# A nanobody against a putative pre-16S rRNA nuclease

A tryptophan, the only one in the target sequence, stood out at the site studied here. It lay at the end of a helix, near a short strand, in a putative pre-16S rRNA nuclease from an unclassified Ferrovum. Nothing below was measured: the structures were computed, and every statement about binding was inferred from them.

Target sequence: MPEGTLLAFDYGLRFTGIAIGELALRTARPLETIETKNYSECLNLANMIVREWDPVLLVVGLPLDKEGNEQPLTEACRQFARDLESLTSIKSVLIDERYTSLEADLRMKERGLKVKDRMLTQHAEAAAIILQSYMESDVHE

Starting nanobody: QVQLQESGGGLVQAGGSLRLSCAASGSISNFFRMGWYRQAPGKQREFVAISLRKNTLYAGSVKGRFTISRDNAKNTVYLQMNSLEPEDTAVYYCNVSQDGVQYWGQGTQVTVSA

Residues were numbered sequentially along each chain, not by an antibody convention. Each mutant was compared with the parent sequence, meaning the best design up to that point. The starting nanobody had no reliable placement on the target.

## R to T at position 33

The mutant with R to T at position 33, in CDR1, was predicted to be a worse binder than the parent sequence. It traded a long, positive side chain for a short, neutral one, but neither design docked convincingly, so contacts could not explain the decline. R33 stayed.

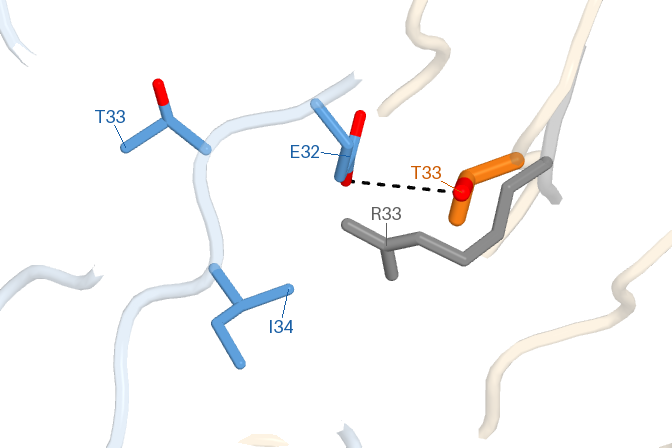
R to T at binder position 33 near target E32, T33 and I34, with the old side chain gray, the new one orange and target residues blue. These views use one predicted model apiece and draw its polar contacts as dashes; some don't hold up in repeat predictions, and the text doesn't count them.

## D to E at position 99

With D to E at position 99, in CDR3, the nanobody plausibly bound about the same, according to the prediction. The acidic side chain grew by a methylene, and the placement remained uncertain. D99 was kept.

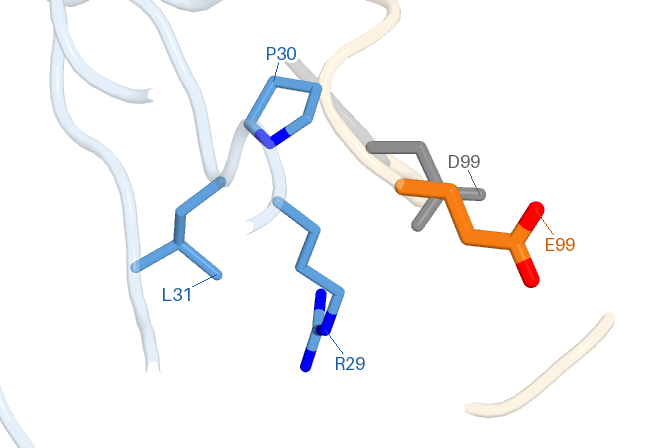
D to E at binder position 99, with target R29, P30 and L31.

## K to N at position 54

Changing K to N at position 54, in CDR2, was expected to make recognition of the target deteriorate. A positive charge was removed, but without a dependable complex the loss could not be traced to a contact. K54 remained.

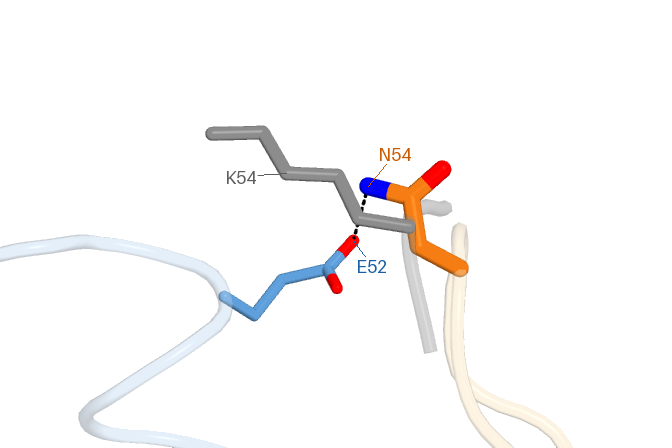
K to N at binder position 54, with target E52.

## L to G at position 52

As a result of L to G at position 52, in CDR2, predicted affinity increased. The nanobody now took up a definite position, with G52 just grazing M48 and E52 on the target helix. So light a contact was unlikely to be the cause. More probably, removing the leucine made room for the helix or let the loop bend differently. This mutant became the parent sequence.

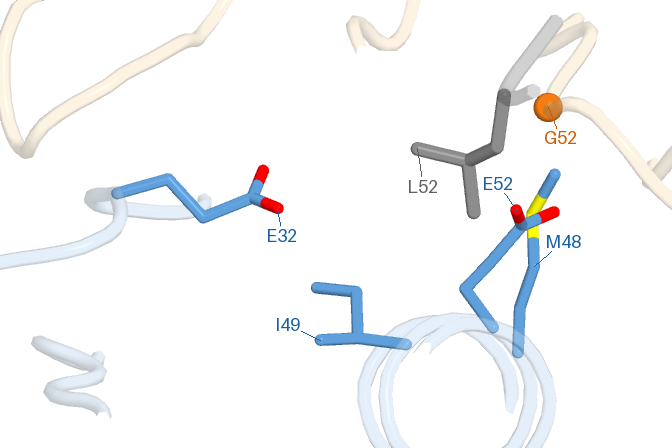
L to G at binder position 52, with target E32, M48, I49 and E52.

## G to P at position 52

The computed effect of G to P at position 52 was unfavorable for binding. The glycine had brushed target M48 and E52, whereas the proline left the nanobody without a reliable placement. Its ring added bulk and restricted the backbone, either of which could have undone the fit. G52 stayed.

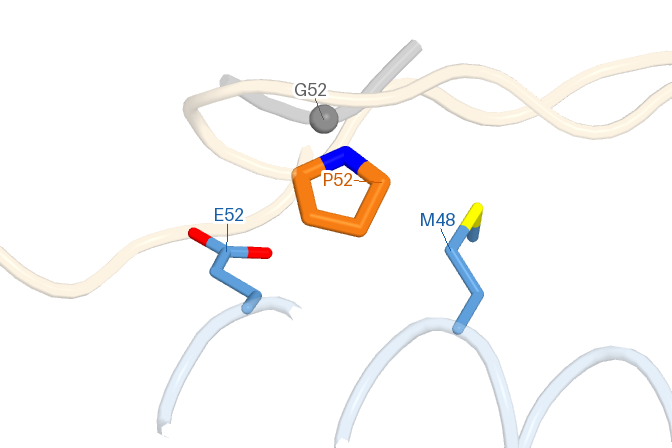
G to P at binder position 52, with target M48 and E52.

## G to R at position 100

Taken alone, G to R at position 100, in CDR3, gave a mutant predicted to bind far less tightly than the parent sequence. G100 had hydrogen bonded, backbone to backbone, with P30 and L31 of the target strand. With arginine, no convincing complex formed. Such pairing brings the chains close together and probably left little room for a side chain. The change was dropped.

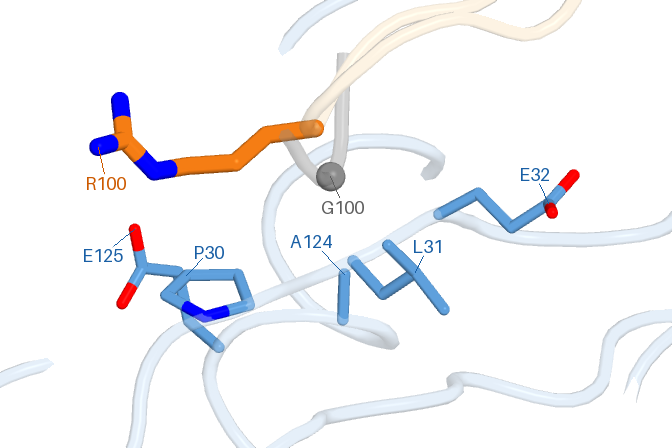
G to R at binder position 100, with target P30, L31, E32, A124 and E125.

## F to Y at position 32

The mutant with F to Y at position 32, in CDR1, was modelled as a better binder than the parent sequence. The phenylalanine had made no consistent contact. The tyrosine lay against target L31, E32 and W53 and hydrogen bonded to that glutamate, suggesting that a ring with a polar tip suited this partly greasy, partly charged patch.

Elsewhere, binder S97 lost its hydrogen bond to target E32, while binder K54 packed against target E52 and binder N55 gained hydrogen bonds to it. Y32 was carried forward.

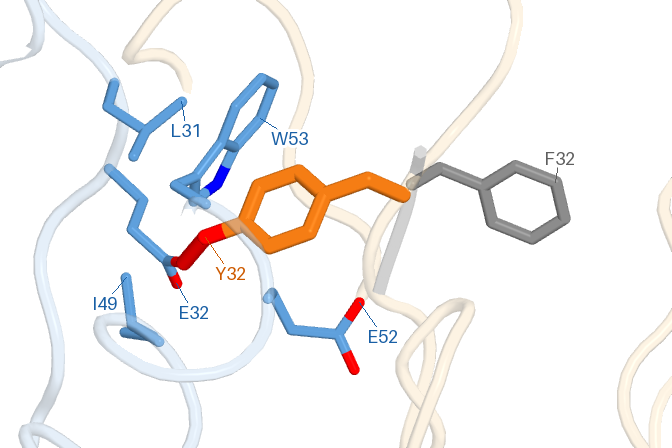
F to Y at binder position 32, with target L31, E32, I49, E52 and W53.

## G to V at position 100

With G to V at position 100, the prediction was that the nanobody plausibly bound worse. Valine rested against target P30, L31 and T121, but the glycine's backbone pairing with L31 disappeared, as did the hydrogen bonds from binder N55 to target E52. As with arginine, a side chain here seemed to obstruct close approach to the strand. G100 was retained.

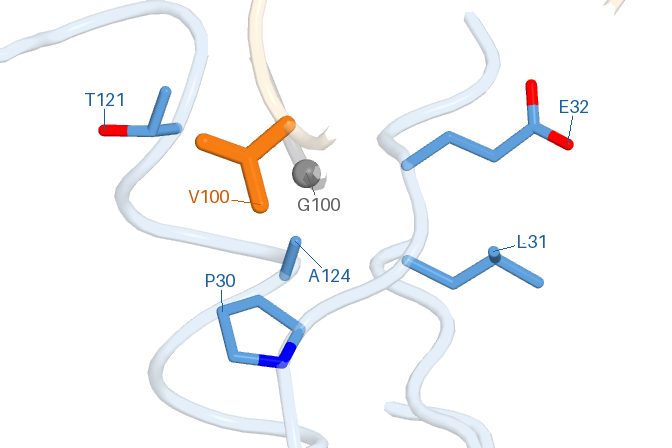
G to V at binder position 100, with target P30, L31, E32, T121 and A124.

## I to W at position 50

Changing I to W at position 50, in CDR2, was expected to improve recognition greatly. Isoleucine had reached only L45 and M48 on the target helix. Tryptophan kept those contacts and extended to I49 and to E32 and I34 on the strand. Its broad ring probably covered a largely hydrophobic surface that the smaller residue had left exposed. Binder V101 also came to rest against target D117. This mutant became the parent sequence.

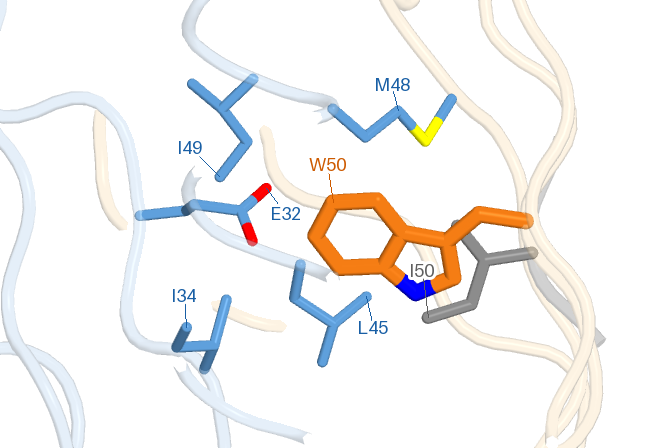
I to W at binder position 50, with target E32, I34, L45, M48 and I49.

## R to K at position 53

After R to K at position 53, in CDR2, predicted affinity held about level. Both residues hydrogen bonded to target E52 through their backbone, which likely made the exchange of basic side chains unimportant. Binder V101 lost its contact with target D117 at no evident cost. R53 stayed.

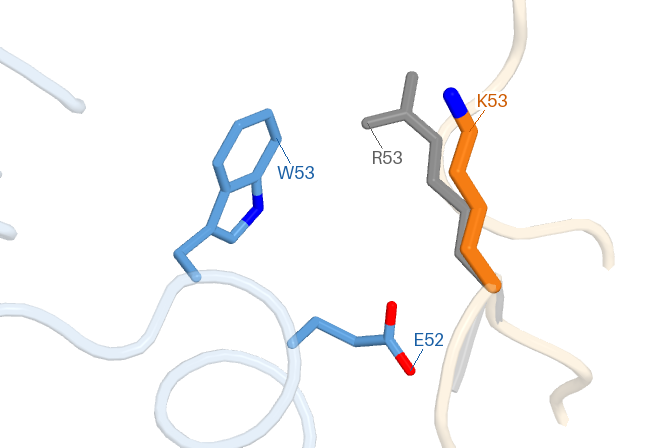
R to K at binder position 53, with target E52 and W53.

## I to S at position 28

The computed effect of I to S at position 28, in CDR1, was roughly neutral for binding. Neither residue made lasting contact with the target, which probably explained why hydrophobic and polar side chains fared alike. I28 was kept.

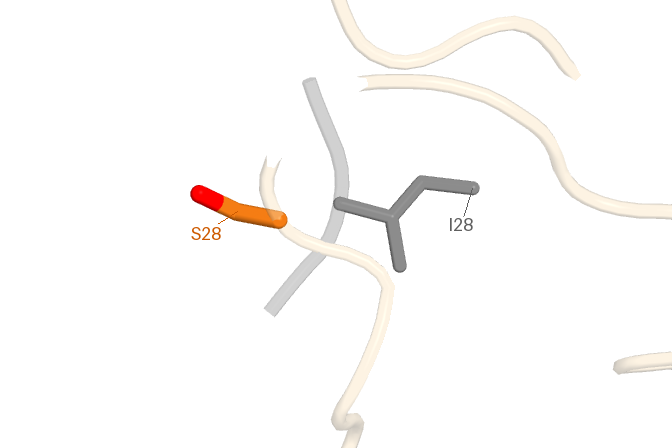
I to S at binder position 28, with no target residue close enough to be drawn.

## Y to V at position 32

On its own, Y to V at position 32 gave a mutant that, in the model, might well bind less tightly than the parent sequence. Y32 had packed against target L31, E52 and W53 and hydrogen bonded to target E32. Valine, shorter and without a hydroxyl, made no persistent contact.

Binder R53, K54 and N55 rearranged their contacts around target R51 and E52, while binder S97 and D99 lost hydrogen bonds to target L31 and R111, respectively. Together with the phenylalanine result, this suggested that both reach and a polar tip mattered. Y32 remained.

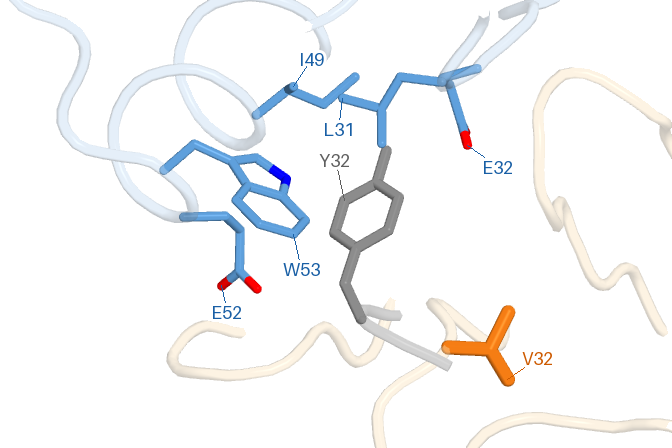
Y to V at binder position 32, with target L31, E32, I49, E52 and W53.

## D to E at position 99, in the current parent sequence

The mutant with D to E at position 99 was predicted to be about as good a binder as the parent sequence. The backbone of D99 had hydrogen bonded to target R111, whereas E99 only skimmed target P30. That bond therefore appeared dispensable. The change was not adopted.

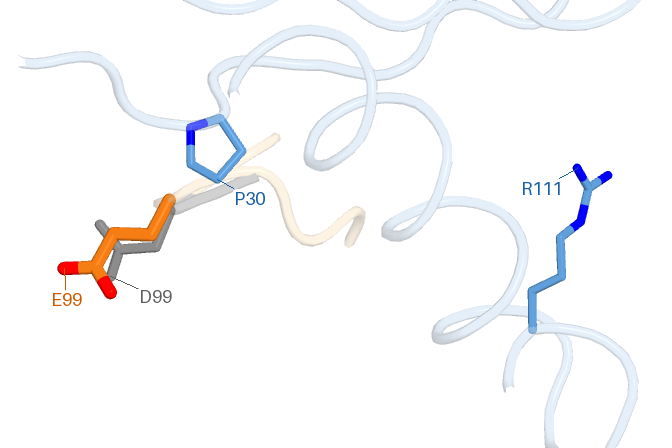
D to E at binder position 99, with target P30 and R111.

## G to Q at position 52

With G to Q at position 52, the nanobody was predicted to bind far worse. The glycine's light touch on target M48 and E52 gave way to a complex with no trustworthy arrangement. Polar glutamine thus shared the difficulty of leucine and proline, pointing to size or backbone freedom rather than polarity. G52 stayed.

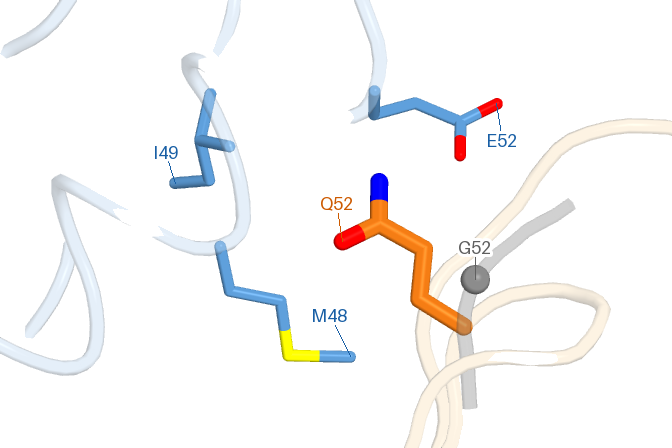
G to Q at binder position 52, with target M48, I49 and E52.

## N to S at position 55

Changing N to S at position 55, in CDR2, was expected to leave recognition essentially unaltered. Serine preserved the backbone and side-chain hydrogen bonds to target E52, perhaps the main job at this position, but gave up the asparagine's packing against target M48 and R51.

Binder Q102 gained a hydrogen bond to target E32. Binder K54 lost its salt bridge to target D54, and binder L57 and V101 slipped off target M48 and D117, respectively. N55 was kept.

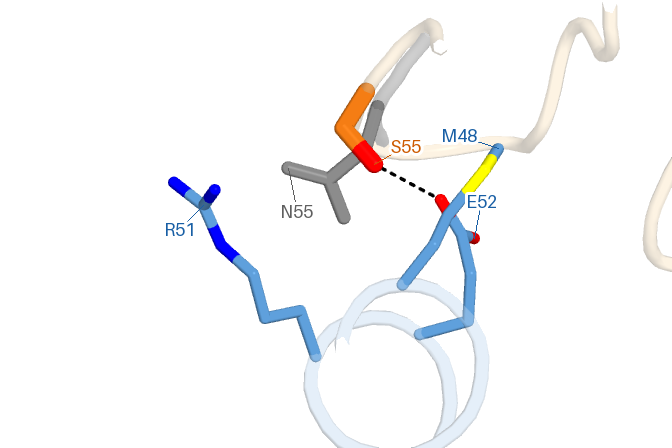
N to S at binder position 55, with target M48, R51 and E52.

## T to M at position 56

Following T to M at position 56, in CDR2, computed affinity held roughly steady. Both residues made only glancing contact with target M48, so the longer side chain apparently found nothing more to cover. Binder V101 again parted from target D117. T56 remained.

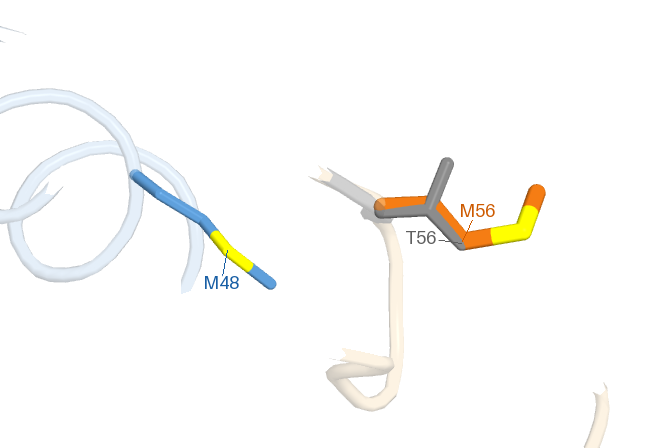
T to M at binder position 56, with target M48.

## R to M at position 33

The predicted effect of R to M at position 33 was strongly unfavorable for binding. R33 had formed a salt bridge with target E32. Methionine packed against that glutamate and target M48 but could not balance the charge, a likely reason for the decline and one consistent with the earlier threonine result.

Binder Y37, S97 and G100 gained hydrogen bonds to target E35, E32 and T33, in that order. Meanwhile, binder L57 left target M48, and binder S97 and D99 lost their bonds to target L31 and R111. R33 was retained.

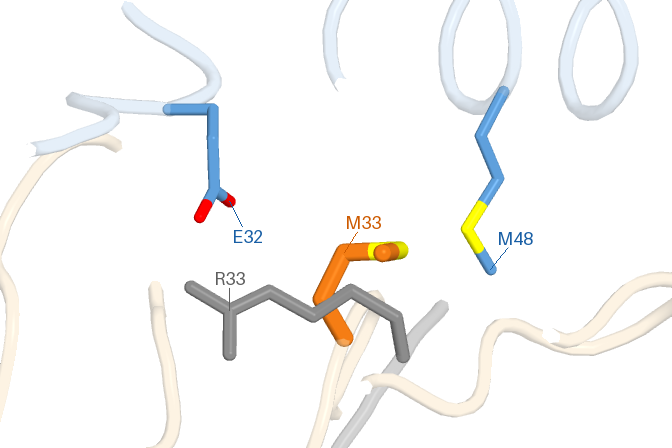
R to M at binder position 33, with target E32 and M48.

## G to R at position 52

Taken alone, G to R at position 52 gave a mutant expected to bind far less tightly than the parent sequence. Where glycine had only grazed target M48 and E52, arginine formed salt bridges with target E32 and E52. Binder R53 also packed against target E52, and binder Q44 hydrogen bonded to target R14.

However, binder Y32 lost its packing against target L31 and W53 and its hydrogen bond to target E32. The arginine probably crowded the tyrosine out, and complementary charge did not compensate. G52 stayed.

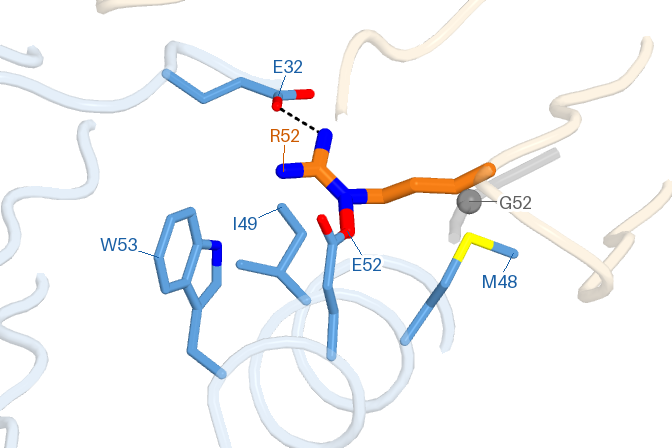
G to R at binder position 52, with target E32, M48, I49, E52 and W53.

## The resulting nanobody

The best design carried L to G at position 52, F to Y at position 32 and I to W at position 50. It had a confidently modelled interface and was predicted to bind far better than the starting nanobody.

Final sequence: QVQLQESGGGLVQAGGSLRLSCAASGSISNFYRMGWYRQAPGKQREFVAWSGRKNTLYAGSVKGRFTISRDNAKNTVYLQMNSLEPEDTAVYYCNVSQDGVQYWGQGTQVTVSA

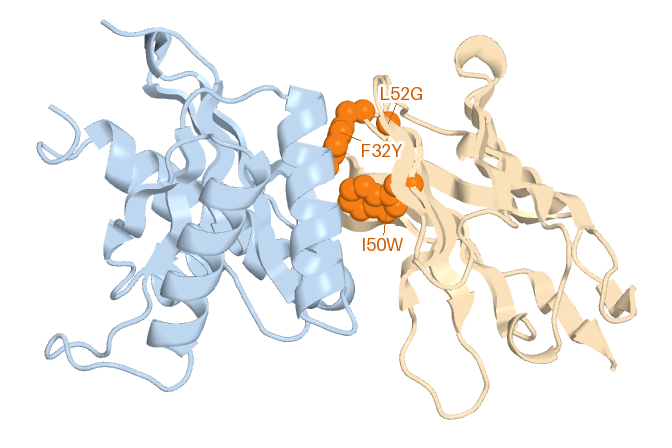
The whole final complex, with the target pale blue, the binder pale orange and side chains that differ from the start as orange spheres.

## What the predictions favored at this site

The predictions favored a large aromatic at binder position 50, spanning target I34, L45, M48 and I49. Target E32 was best met by a positive charge at binder position 33 and a tyrosine at position 32, whose ring also reached target L31 and W53.

Around this core, binder R53, K54 and N55 hydrogen bonded to target E52, and K54 paired with target D54. Framework R45 and E46 formed salt bridges with target E35 and K37, while binder F47 and L57 lay along the helix, although these positions were never varied. The changes tried at binder positions 28, 53, 55, 56 and 99 made little predicted difference.

The changes to avoid were removing the charge at binder position 33, replacing the tyrosine at position 32, and adding a side chain at position 52 or 100. At those last positions the predictions preferred glycine to every alternative tried, even when the alternative made new contacts of its own.